Designing a minibinder against a sunflower pseudobarrel domain protein

An exposed valine, with a leucine and a histidine nearby on the strands, marks this site on the target, the putative DNA-binding pseudobarrel domain-containing protein of Helianthus annuus. A 76-residue minibinder lays two helices across it. All structures and binding effects here are model predictions, and experiments might show something different.

Target sequence: MNLLRTQEPVVAPIDVVEEPAIDEQQDGRVYNFVRMASKDLRLPDNVSRIAKLDSDLKPMTVRLLHLTEQEEFTNRTRREKRGEGFRYALCKWSRFMKRARINEGDTVHFSFDETHQVLNVELVVPHKRSTD

Starting binder: LLRLLERLLRIQQRIMAELVRYIKRRKKGEDEDGEGPFAGMSPEDAQRELERLMRLRRRVRRVYQRYKAQKEREQQ

Folding the sequences together gives this model.
Amino acid sequence: MNLLRTQEPVVAPIDVVEEPAIDEQQDGRVYNFVRMASKDLRLPDNVSRIAKLDSDLKPMTVRLLHLTEQEEFTNRTRREKRGEGFRYALCKWSRFMKRARINEGDTVHFSFDETHQVLNVELVVPHKRSTD
Amino acid sequence: LLRLLERLLRIQQRIMAELVRYIKRRKKGEDEDGEGPFAGMSPEDAQRELERLMRLRRRVRRVYQRYKAQKEREQQ
């Protein structure tokens, strides 16, 4: 005969529901953003915070997932004063665009992977449609 | 095989690029649905689908990289 002093361990009551929906919202590991390609790549404030950019010239690794052959490069970030705070941008982004096959005006989709601390280029949409 | 996975990665990229173009047209204030596989999809739903495809492509890329590494070990 046992004493049952349970606190309510709320078991997943009935499980089974649409499992996938939960993962989309709870996973803060990948942060997406979009930029039109130009000579500078300005990082969103949330990405800068998650990347722990808190001083000038901290490095950031960029992974080119939009290419079949995966390449990585590491550049320093540049801190710029903006109003009452700071914003961050990747130095020398225009140099990398040529190697990454990104042209000015292209729409570039990024994701920042918090766990690996890497900025991914996920997709490049050319501003000029290729027929080939 | 490696070639199949490479083709899949390229097809995924193409579909995602077309989805991005669709979203851009809808946000630009054009109400034209246009013809195509995304006609009638709201910009918010299209954005969600794009994000789902990006996650899927990352999974495919992981499979590709593991298989490529295994093939390189076999040549050693």

Helix 1 rests on target L123 and V125, while helix 2 meets target H109 and forms salt bridges with target E69 and E122. Residues belong to the binder unless marked as the target's. Each trial modifies the running best, initially the starting binder, and is judged against it.

What do Q13N and M54I do together?

Prediction: Modelled binding is weaker. Originally Q13 in helix 1 touches target H66 and L123 and hydrogen-bonds to the target's E122 backbone, while M54 in helix 2 meets target H109. The variant cannot be placed reliably, and neither substitution can be singled out.

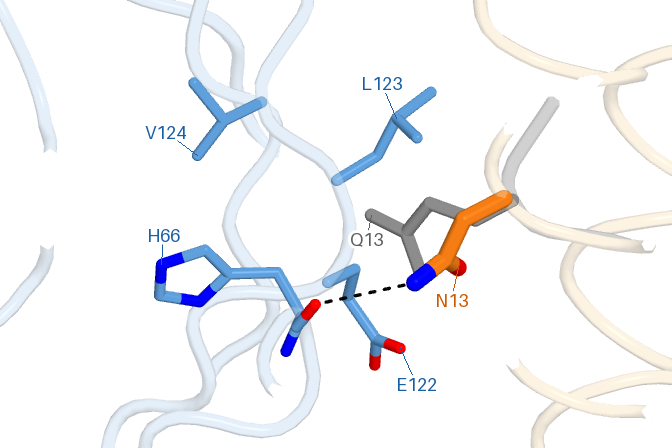
Q13N, with the old side chain gray, the new one orange, and target H66, E122, L123 and V124 blue. In every panel, a dashed line is a polar contact in that particular model; the discussion ignores those that don't recur across predictions.

How do Q13E and R21D fare?

Prediction: The pair is predicted to be harmful. R21, in helix 1, normally lies against target V125 and bonds to the target's P126 backbone. With both positions acidic, no dependable pose emerges to explain the loss.

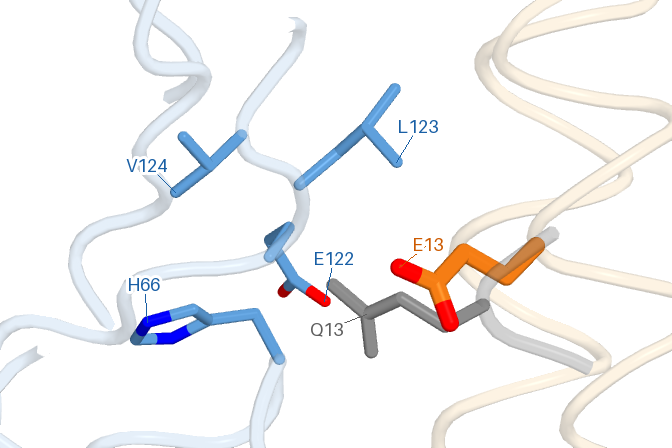
Q13E beside target H66, E122, L123 and V124.

What about Q13H alone?

Prediction: The modelled interface improves, and Q13H joins the running best. Histidine keeps target H66 and L123, adds packing against target V124, and moves its hydrogen bond to that residue's backbone. The flat ring may fit this strand better than glutamine does. R21 also reaches target R129.

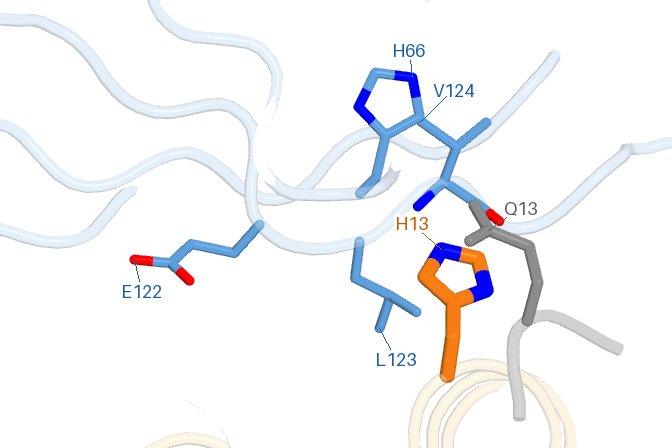
Q13H beside target H66, E122, L123 and V124.

What follows from R10T with F38I?

Prediction: This is expected to be a weaker binder. Position 10 only grazes target T68 before and after, and loop position 38 has no lasting contact. The binder moves, but the contacts do not explain why.

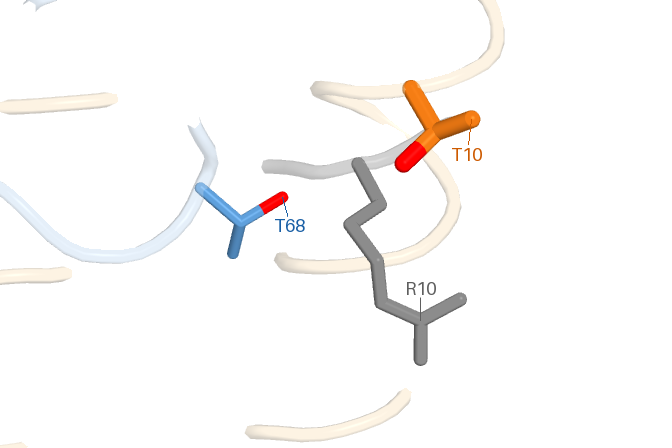
R10T near target T68.

How do R57Q and V60T affect binding?

Prediction: The modelled interface deteriorates sharply. In helix 2, R57 hydrogen-bonds to the target's L65 backbone, whereas the shorter glutamine merely brushes target E122. Position 60 stays off the target. The binder shifts, loosening H13 and M54, so lost arginine reach is a plausible, unisolated cause.

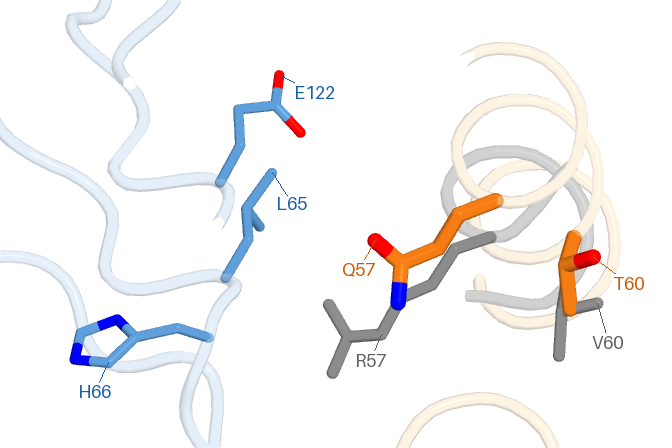
R57Q and V60T with target L65, H66 and E122.

What happens with R21M and K24T?

Prediction: Computed binding is far weaker. Methionine cannot supply arginine's hydrogen bond to target P126 and hardly reaches target V125, while threonine loses the bond from K24 to target T107. H13 also loses contacts as the binder moves, suggesting that this end of helix 1 helps position the rest.

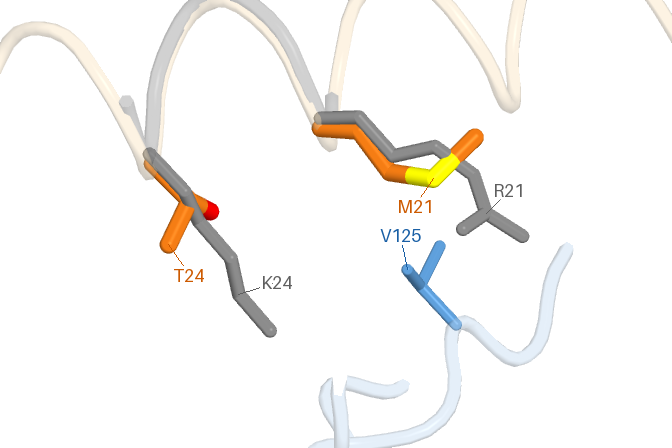
R21M and K24T near target V125, with the old binder laid onto the new pose.

And M54L with R57Y?

Prediction: These substitutions are predicted to be strongly deleterious. Packing against target H109 and L123 disappears, as does the backbone bond to target L65. In the altered pose both new side chains only skim target E122, and either could be responsible.

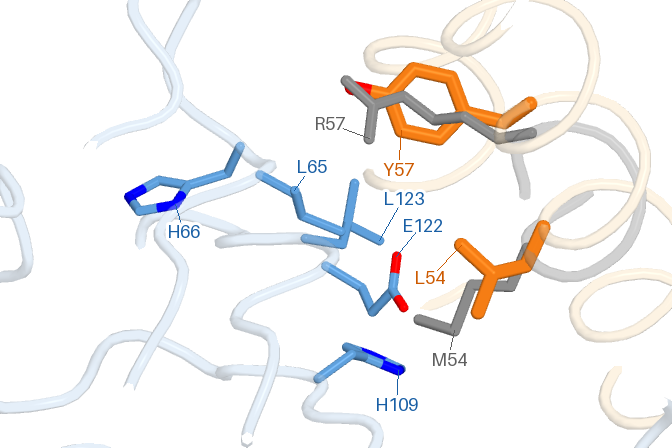
R57Y and M54L with target L65, H66, H109, E122 and L123.

What comes of I11H and M54Y?

Prediction: The modelled interface deteriorates. Tyrosine hydrogen-bonds to target H109 and lies against it and target E122, but leaves target L123. The binder shifts, and R58 loses its bond to target N32. These losses may outweigh the new bond, though I11H, away from the interface, could also contribute.

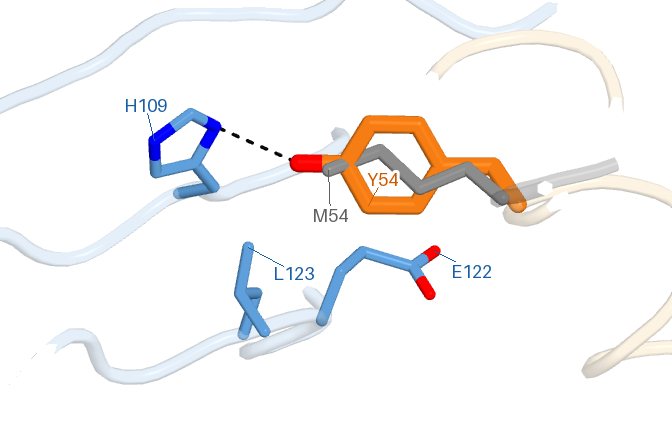
M54Y beside target H109, E122 and L123.

What is the effect of K24R with R59E?

Prediction: The pair is predicted to be neutral and is not kept. Arginine preserves the bond to target T107 and adds packing there and on target M1. However, E59 gives up a salt bridge to target D23, and M54 slips off target H109 and L123. Gains and losses may cancel.

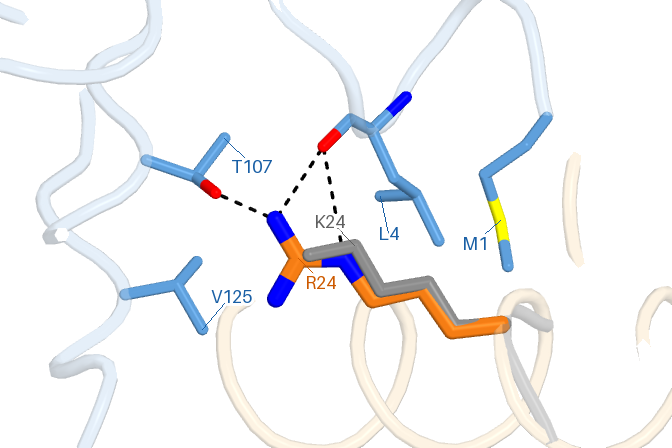
K24R with target M1, L4, T107 and V125, the old binder laid onto the new pose.

How do H13Q and I15W compare?

Prediction: Expected binding is weaker. Glutamine retains target H66 and L123 but loses both packing and hydrogen bonding at target V124, while position 15 makes no stable contact. This agrees with the earlier preference for histidine, although tryptophan's part is not isolated.

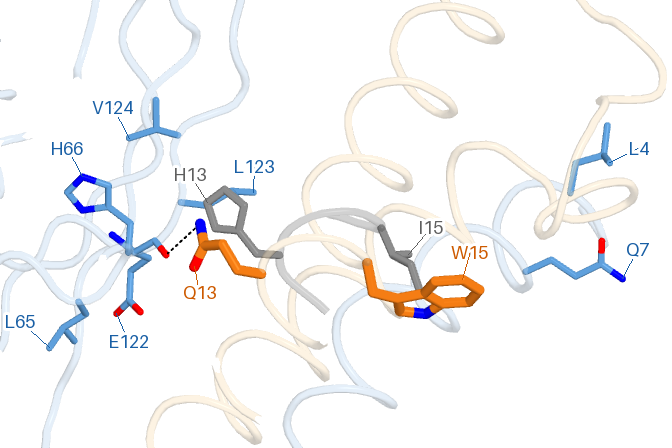
H13Q and I15W with target residues including H66, L123 and V124.

What does E6H do?

Prediction: It is predicted to be harmless but brings no gain, so E6 stays. Either side chain rests on target T68, suggesting that this contact early in helix 1 does not need a negative charge.

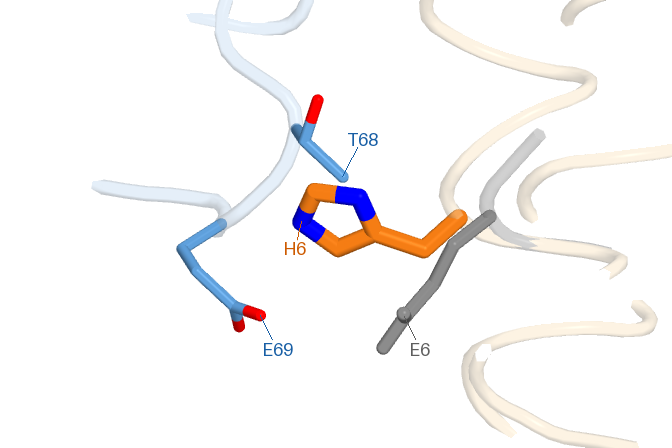
E6H near target T68 and E69.

What about R21D by itself?

Prediction: The variant is expected to be a weaker binder. Aspartate turns a like-charge encounter with target R129 into a salt bridge, yet forfeits packing on target V125 and R129 and the backbone bond to target P126. Arginine's length and hydrogen bonding appear to matter more than charge matching.

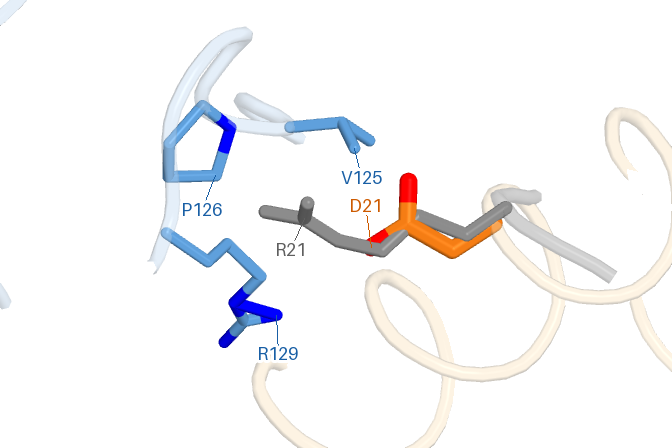
R21D beside target V125, P126 and R129.

How does the binder respond to H13I and V20M?

Prediction: Modelled binding is much weaker. Isoleucine cannot make histidine's side-chain bond to target V124, and methionine might crowd the place where V20 meets target V125. With no reliable pose, both explanations remain conjecture.

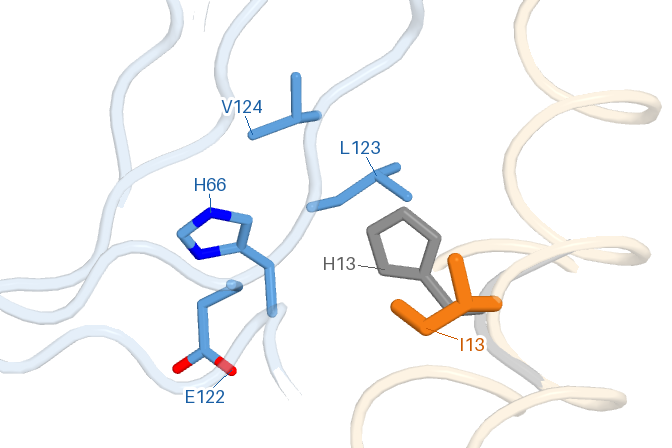
H13I laid onto the earlier pose, with target H66, E122, L123 and V124.

What happens with M54N?

Prediction: It is predicted to be very harmful. Methionine covers target H109 and L123, and the variant finds no trustworthy placement. A short, polar amide probably cannot replace that hydrophobic packing.

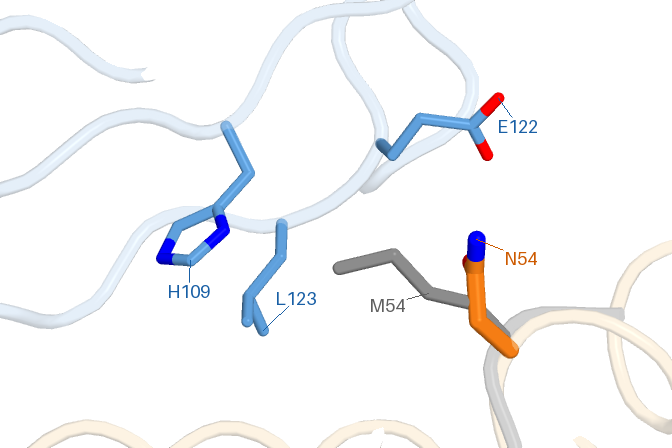
M54N laid onto the earlier pose, with target H109, E122 and L123.

And K24D?

Prediction: The modelled interface deteriorates greatly. The bond to target T107 vanishes, perhaps because aspartate is too short or its charge unsuitable. The binder shifts, so that H13 leaves target H66 and V124, L9 and R10 meet target L67, and V20 meets target H109.

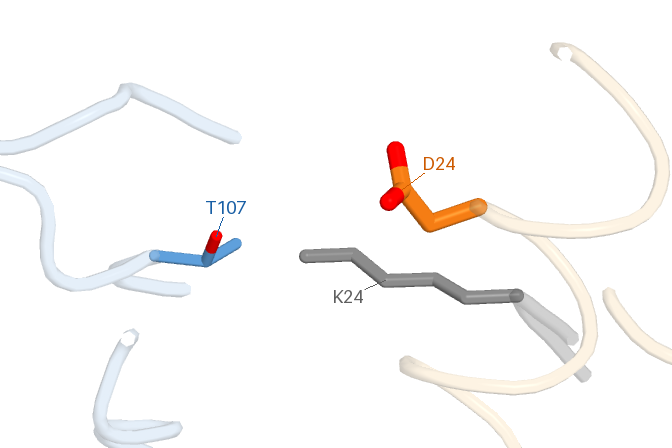
K24D near target T107.

What do K24Q and M54F do together?

Prediction: Computed binding is stronger, and both enter the running best. Glutamine keeps the bond to target T107 without a charge, while phenylalanine holds target H109 and L123 and adds target E122. Elsewhere, helix 1 gains and loses the same contacts as with K24D, so that rearrangement alone cannot explain the gain. The preserved bond and broader packing may, though their shares are unknown.

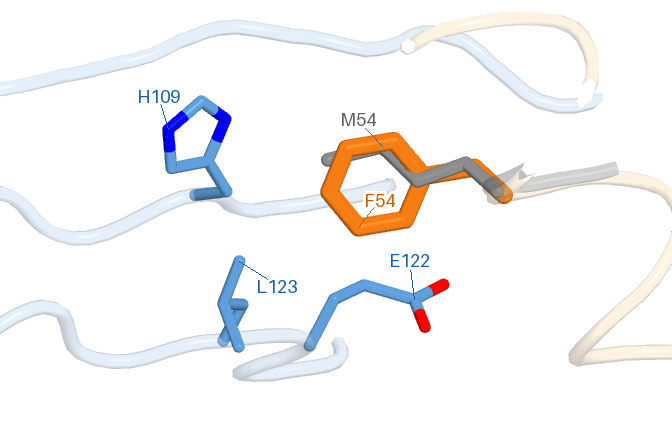
M54F beside target H109, E122 and L123.

How do A17V and Q47E fare?

Prediction: The pair is predicted to be beneficial and is carried forward. In helix 1, alanine scarcely reaches target L123 and V125, whereas valine sits against the latter. Position 47 has no persistent contact, making the added hydrophobic packing the likelier, though unisolated, cause.

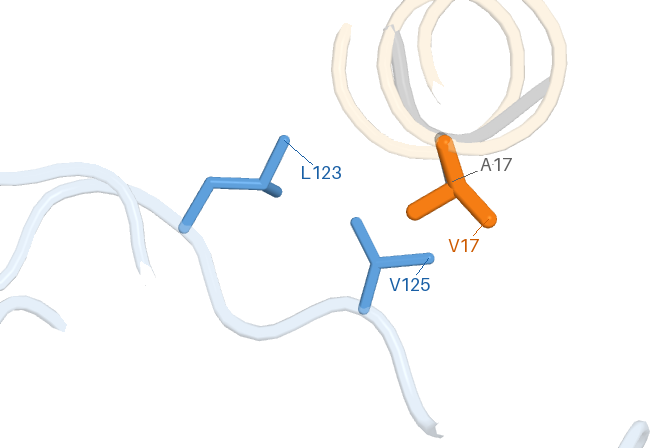
A17V with target L123 and V125, the old binder laid onto the new pose.

What does R25Y change?

Prediction: Modelled binding is about the same, so R25 stays. Tyrosine removes a positive charge near target R129 but makes no lasting contact, suggesting that this repulsion costs little.

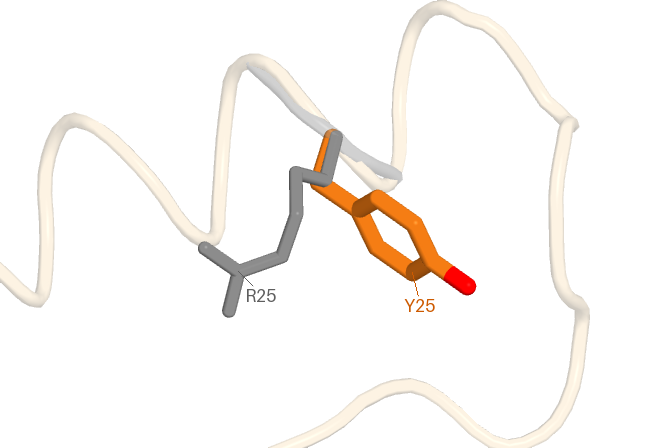
R25Y, with no target residue close enough to be drawn.

Which design is best overall?

It carries Q13H, A17V, K24Q, Q47E and M54F, and is expected to be a far stronger binder than the start, with a confidently modelled interface.

Final binder: LLRLLERLLRIQHRIMVELVRYIQRRKKGEDEDGEGPFAGMSPEDAERELERLFRLRRRVRRVYQRYKAQKEREQQ

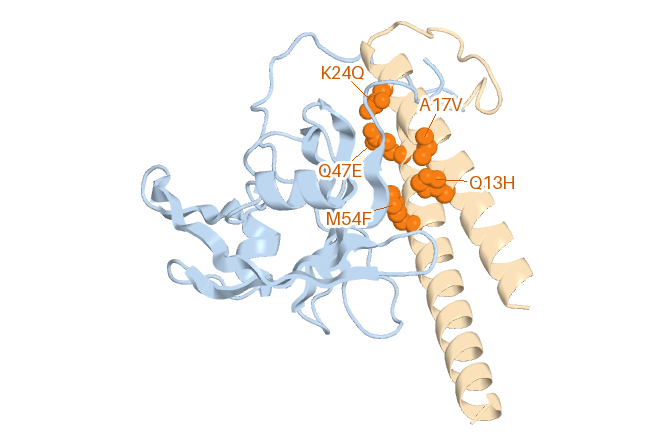
The final complex, with the target pale blue, the binder pale orange and the side chains that differ from the start as orange spheres.

What does this target want from a binder?

The predictions favor a hydrophobic center, with valines at 17 and 20 against target V125 and phenylalanine at 54 across target H109, E122 and L123. Around it they favor long hydrogen-bonding side chains: R21 for the target's P126 backbone, and glutamine, lysine or arginine at 24 for target T107. Histidine is preferred at 13 in the earlier pose, although its contacts fade after the shift.

In the final model, R57 and R58 pair with target E122, R61 bonds to the backbone of target H66 and L67, and L9 and R10 cover target L67. E18, R59 and K68 add salt bridges to target R129, E24 and E69, respectively.

The predictions argue against aspartate at 21 or 24, asparagine at 54 and, from paired substitutions only, replacing R57. They also discourage giving up established packing for a new salt bridge or hydrogen bond.